Mutating a minibinder against UPF0235 protein F4Y49_07745

An arginine sits in a loop near the C terminus of UPF0235 protein F4Y49_07745, with acidic and aromatic side chains of a 67-residue helical minibinder gathered around it. Each design below mutates the incumbent, the best binder so far. All structures and outcomes are model predictions, untested in the lab.

Target sequence: MNLDIRVQPRASRNSVEIGGDGTVRVRVTTPPDRGKANDAVVKLLAKRLGISRSAVRIVRGHTSRSKVVRISGMDREDAIRLIRGA

Starting binder: SELLKLWDKFMKVYDKYEEKWEKEGRSDLVKEADEIFDKFEEAYIEKDYEEMLERYEELKEFVEENQ

Structure prediction before any mutation:
């Protein structure tokens, strides 16, 4: 399934939260460098959802704060529940 | 670096008000602030310090208007 996210690099803390508009907001402490921030996003989402990193892939928006992430092996309802339950 | 110092200044303002406005249910203001942030990030990618500074000033003005 595909998940729309907003990324905030070089933030004060790592987090995954759902904003008031329903958008998944991801904070990473890594620099805004494209490779480092994208890797940190994948790592943080995989950890939050309890799945392997290979199940999380950025499929759109590699150079944008607005990204589309493909999650394999989990539906949207379960992903949202896990993000909200942490 | 001067670019990252300006990034940190921008982020300090952005984080404070994004958090405030999320708690207040003002997703409309967060969305507008995100549009400013998008331009700020694009300027960072282009290494355009003057454009970054203009977006930082724009964020501060937006915050002042919507406190």

That arginine is target R65. The binder's second helix faces it and target R6, while its first helix runs past target Q8, P9, R10, R25 and P32.

Problem: What does F to Y at position 37, in the second helix, do?

Solution: Predicted binding is weaker. Binder F37 rests against target Q8 and R65. With tyrosine the model cannot place the binder reliably, hinting that the added hydroxyl fits poorly.

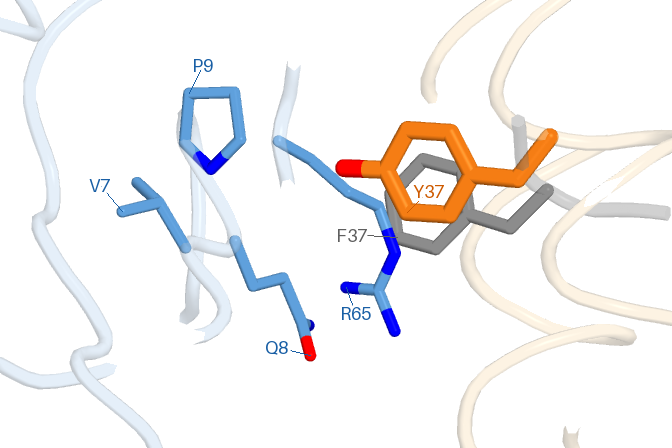
F to Y at position 37, old side chain gray and new orange, with target Q8, P9 and R65 in blue. In every panel, a dashed line is a polar contact in that particular model; the text follows the consensus of the predictions, so the two can differ.

Problem: How about E to F at position 41, one turn along?

Solution: This design far outperforms the start in silico and becomes the incumbent. The glutamate touches target R65 and hydrogen bonds to its backbone, whereas the ring spreads across target P9, T63, S64 and R65. That broader packing probably outweighs the lost bond and the contacts given up by binder E22 and I45.

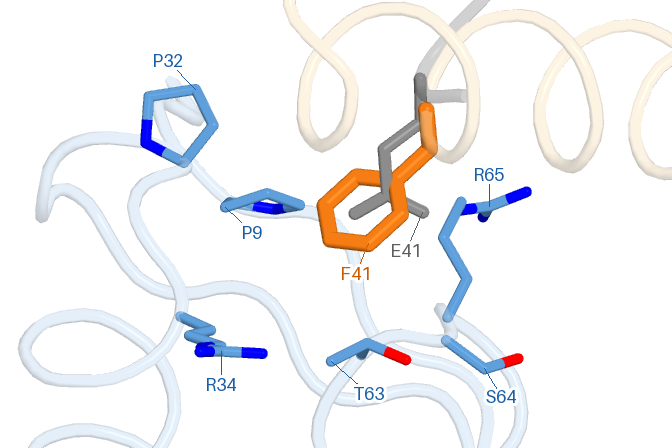
E to F at position 41, with target P9, T63, S64 and R65.

Problem: With binder F41 in place, what does F to Y at position 37 do?

Solution: The predicted effect is strongly negative. Packing against target Q8 and R65 again gives way to an uncertain binding mode.

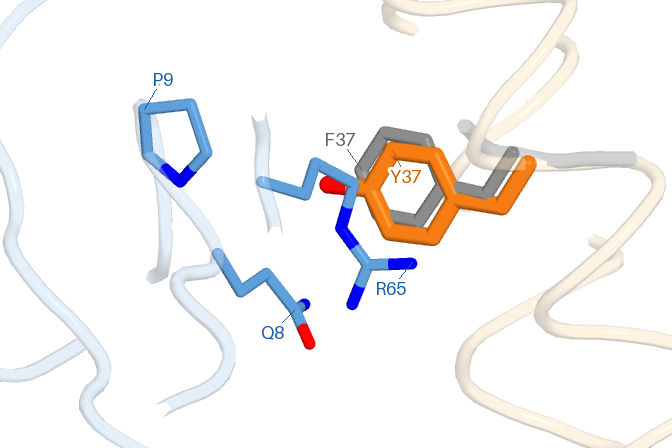
F to Y at position 37, with target Q8, P9 and R65.

Problem: What comes of D to E at position 8, in the first helix?

Solution: The design is much less likely to bind, by the model. Binder D8 forms a salt bridge with target R10. Glutamate keeps the charge but yields no dependable complex, so length may matter.

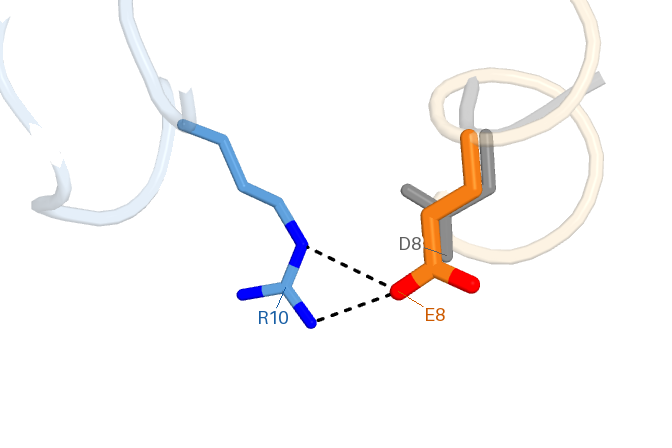
D to E at position 8, with target R10.

Problem: How does D to Q at position 34, in the second helix, fare?

Solution: It is far inferior by the score. Binder D34 makes salt bridges with target R6, R25 and R65, while neutral glutamine merely leans on R6. Binder Y14 also loses its hydrogen bond to target R25. This arginine cluster seems to need a negative charge.

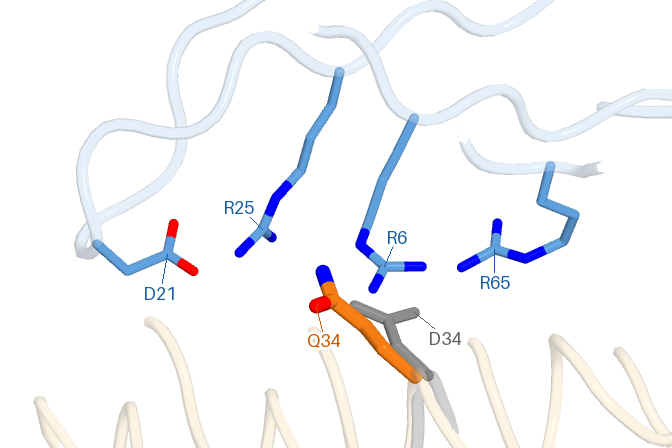
D to Q at position 34, with target R6, R25 and R65.

Problem: What about E to F at position 22, in the first helix?

Solution: Predicted binding is much weaker. A hydrogen bond to the backbone of target G20 is traded for packing against G19 and G20. Glycines presumably offer a ring little to grip.

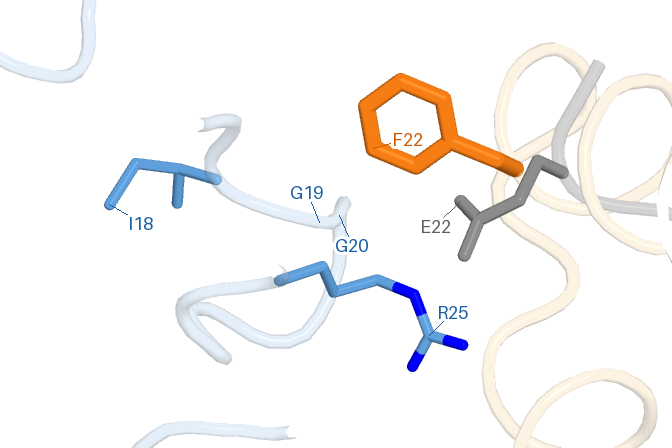
E to F at position 22, with target G19 and G20.

Problem: And E to K at position 22?

Solution: It underperforms in silico. Lysine swaps the backbone bond for a salt bridge with target E17, but lies near target R27, which may repel it. Binder E18 also loses its bridge to target R25.

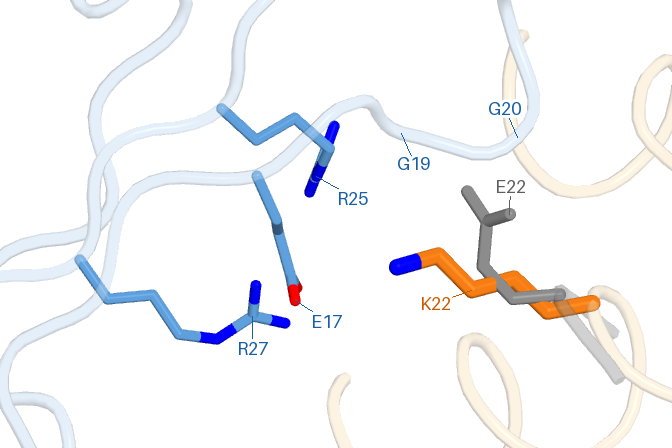
E to K at position 22, with target E17, G20, R25 and R27.

Problem: What does M to N at position 11, in the first helix, change?

Solution: Predicted binding is stronger, and the mutation is kept. Methionine only lies against target Q8, while asparagine hydrogen bonds to it and to the backbone of target R10. A small amide apparently suits this polar stretch. Binder S27 also regains a bond to the backbone of target D21.

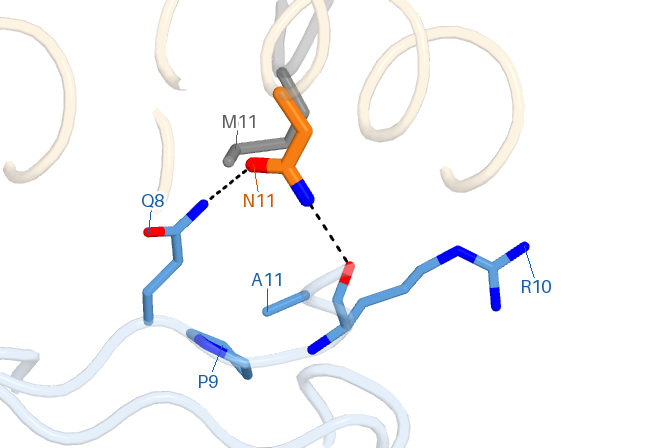
M to N at position 11, with target Q8, P9 and R10.

Problem: Alongside binder N11, how does F to Y at position 37 do?

Solution: It is inferior by the score. This time tyrosine keeps the packing against target Q8 and R65. Elsewhere, binder D8 and N11 gain contacts while D34 and K47 lose some, leaving no clear explanation.

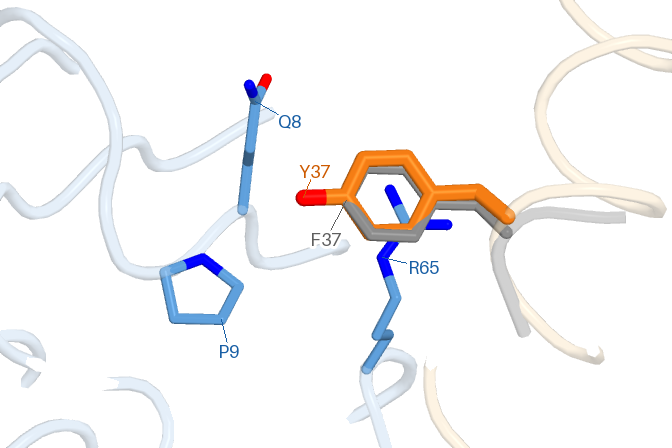
F to Y at position 37, with target Q8, P9 and R65.

Problem: What if D to N at position 15, D to E at position 34 and F to Y at position 37 come together?

Solution: The design underperforms badly in silico. In the incumbent, first-helix D15 hydrogen bonds to target Q8, while D34 and F37 both engage target R65. The variant has no reliable placement, and the blame cannot be apportioned.

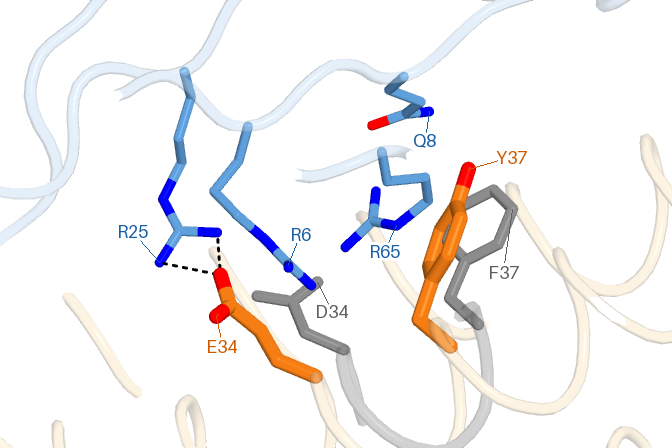
D to E at position 34 and F to Y at position 37, with target R6, Q8, R25 and R65.

Problem: How about D to Y at position 8 with D to N at position 34?

Solution: Binding is far less likely, by the model. Both mutations remove charges that pair with target arginines, and no convincing complex emerges. Lost attraction at either site is a plausible cause.

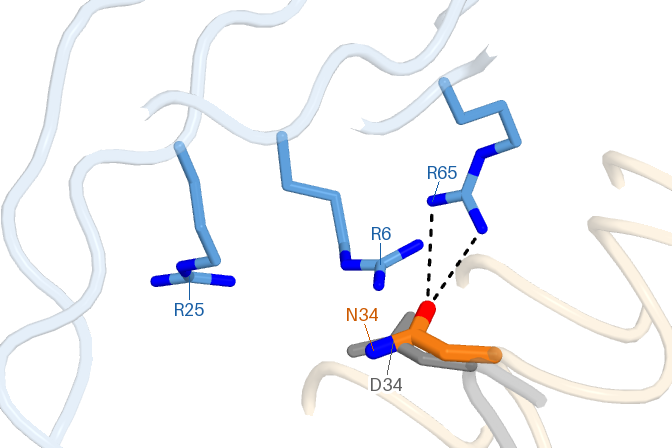
D to N at position 34, with target R6, R25 and R65.

Problem: What do D to Q at position 34 and F to E at position 37 do together?

Solution: The predicted effect is large and negative. The acid facing target R6, R25 and R65 goes, as does the ring against target Q8, and the binder's position becomes uncertain. An acid one turn away appears to be no substitute.

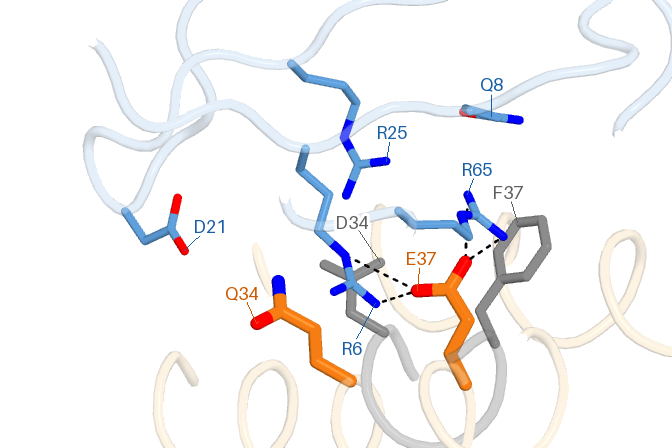
D to Q at position 34 and F to E at position 37, with target R6, Q8, R25 and R65.

Problem: What follows from W to E at position 7, in the first helix?

Solution: Predicted binding is far weaker. Binder W7 covers target P9, R10 and P32 and hydrogen bonds to the P9 backbone. Glutamate gives no trustworthy complex, probably because those prolines favor a nonpolar partner.

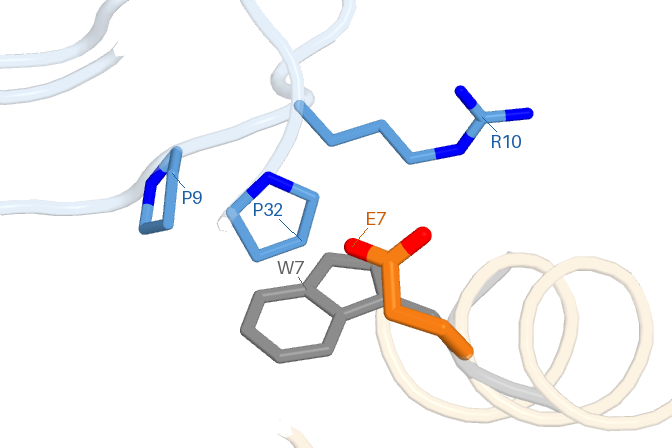
W to E at position 7, laid onto the earlier design's pose, with target P9, R10 and P32.

Problem: What about W to F at position 7, E to D at position 22 and S to H at position 27?

Solution: The design is superior by the score and takes over as incumbent. Binder F7 still covers target P9, R10 and P32, and although its backbone bond to P9 is gone, binder N11 gains one. Binder D22 keeps the bond to target G20, while second-helix H27 trades serine's hydrogen bond for packing against target G20 and D21. No single mutation can claim the gain.

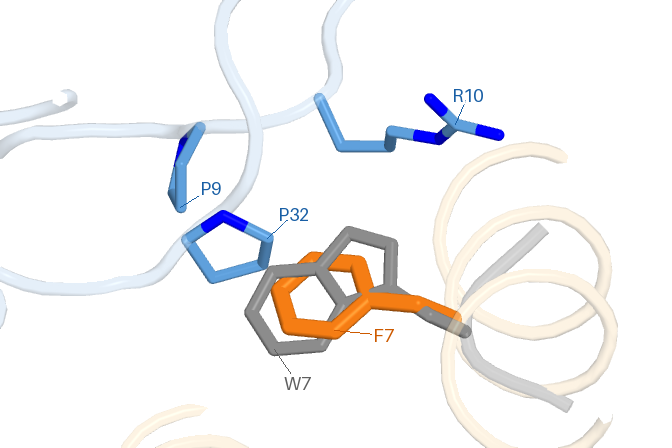
W to F at position 7, with target P9, R10 and P32.

Problem: How do E to K at position 19 and E to Q at position 42, in the first and second helices, fare?

Solution: The predicted effect is positive, and both carry forward. Neither glutamate has a lasting contact with the target, nor does binder K19, and Q42 only grazes target T63. The contacts do not explain this result.

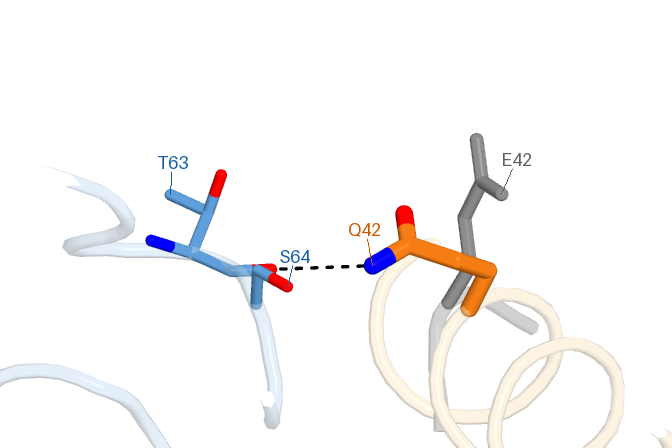
E to Q at position 42, with target T63 and S64.

Problem: What comes of N to V at position 11, H to K at position 27 and Q to L at position 42?

Solution: The design is much less likely to bind, by the model. Valine cannot make asparagine's hydrogen bonds to target Q8, P9 and R10, lysine touches target D21 but not G20, and leucine finds no steady partner. The lost bonds are a plausible cause, though the mutations are not separated.

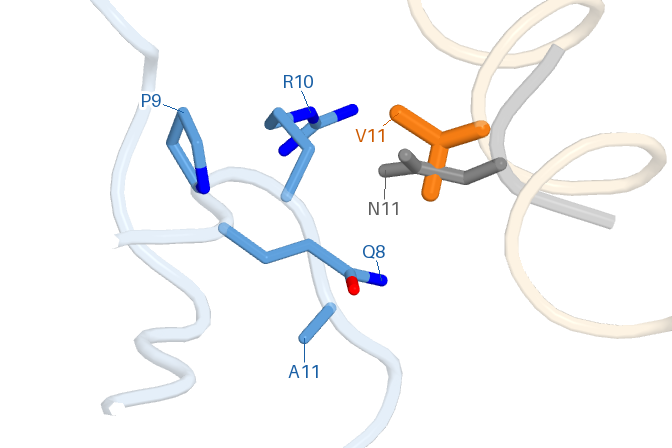
N to V at position 11, with target Q8, P9 and R10.

Problem: What does D to W at position 34 do?

Solution: It underperforms by a wide margin in silico. Tryptophan lies against target R6 and R65, but aspartate's salt bridges vanish, as does the one from binder D38 to target R6. Bulk seemingly cannot replace charge.

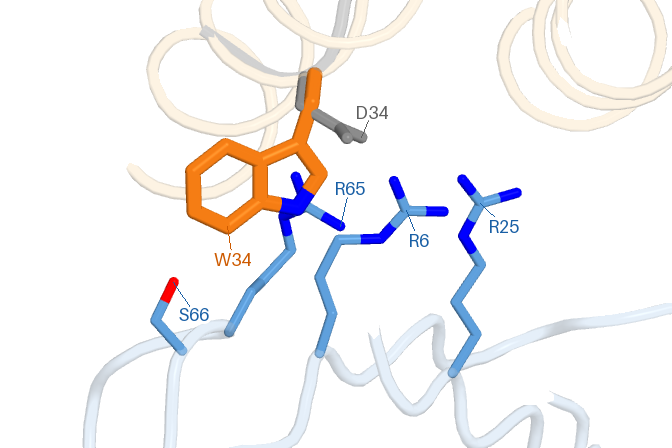
D to W at position 34, with target R6, R25 and R65.

The best design carries F7, N11, K19, D22, H27, F41 and Q42. Its interface is modelled with confidence, and its predicted binding is far stronger than the starting binder's.

Final binder: SELLKLFDKFNKVYDKYEKKWDKEGRHDLVKEADEIFDKFFQAYIEKDYEEMLERYEELKEFVEENQ

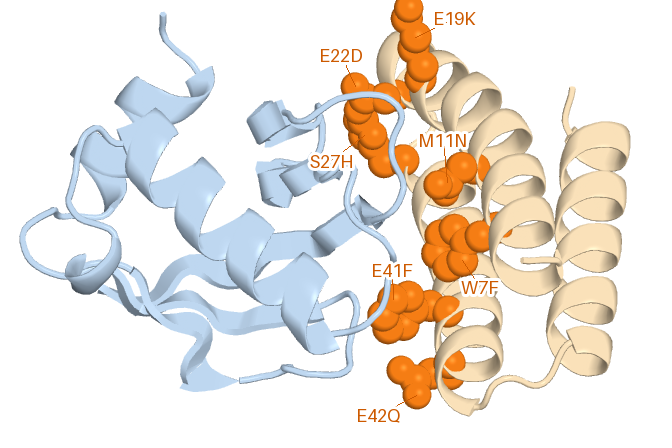
The final complex, target pale blue and binder pale orange, with side chains that differ from the start as orange spheres.

Against this target, the predictions favor acids facing the arginines: aspartate at binder position 34 for target R6, R25 and R65, and aspartate at position 8 for target R10. Binder E18 and D38 add salt bridges, though no design varies them. Aromatic rings are favored at binder positions 7, 37 and 41, over target Q8, P9, P32 and R65, and phenylalanine serves at each. Exposed target backbone appears best met by hydrogen bonds, from asparagine at position 11 and an acid at position 22.

The predictions argue against neutral or bulky residues at binder position 34, tyrosine at 37, glutamate at 7 or 8, and phenylalanine or lysine at 22.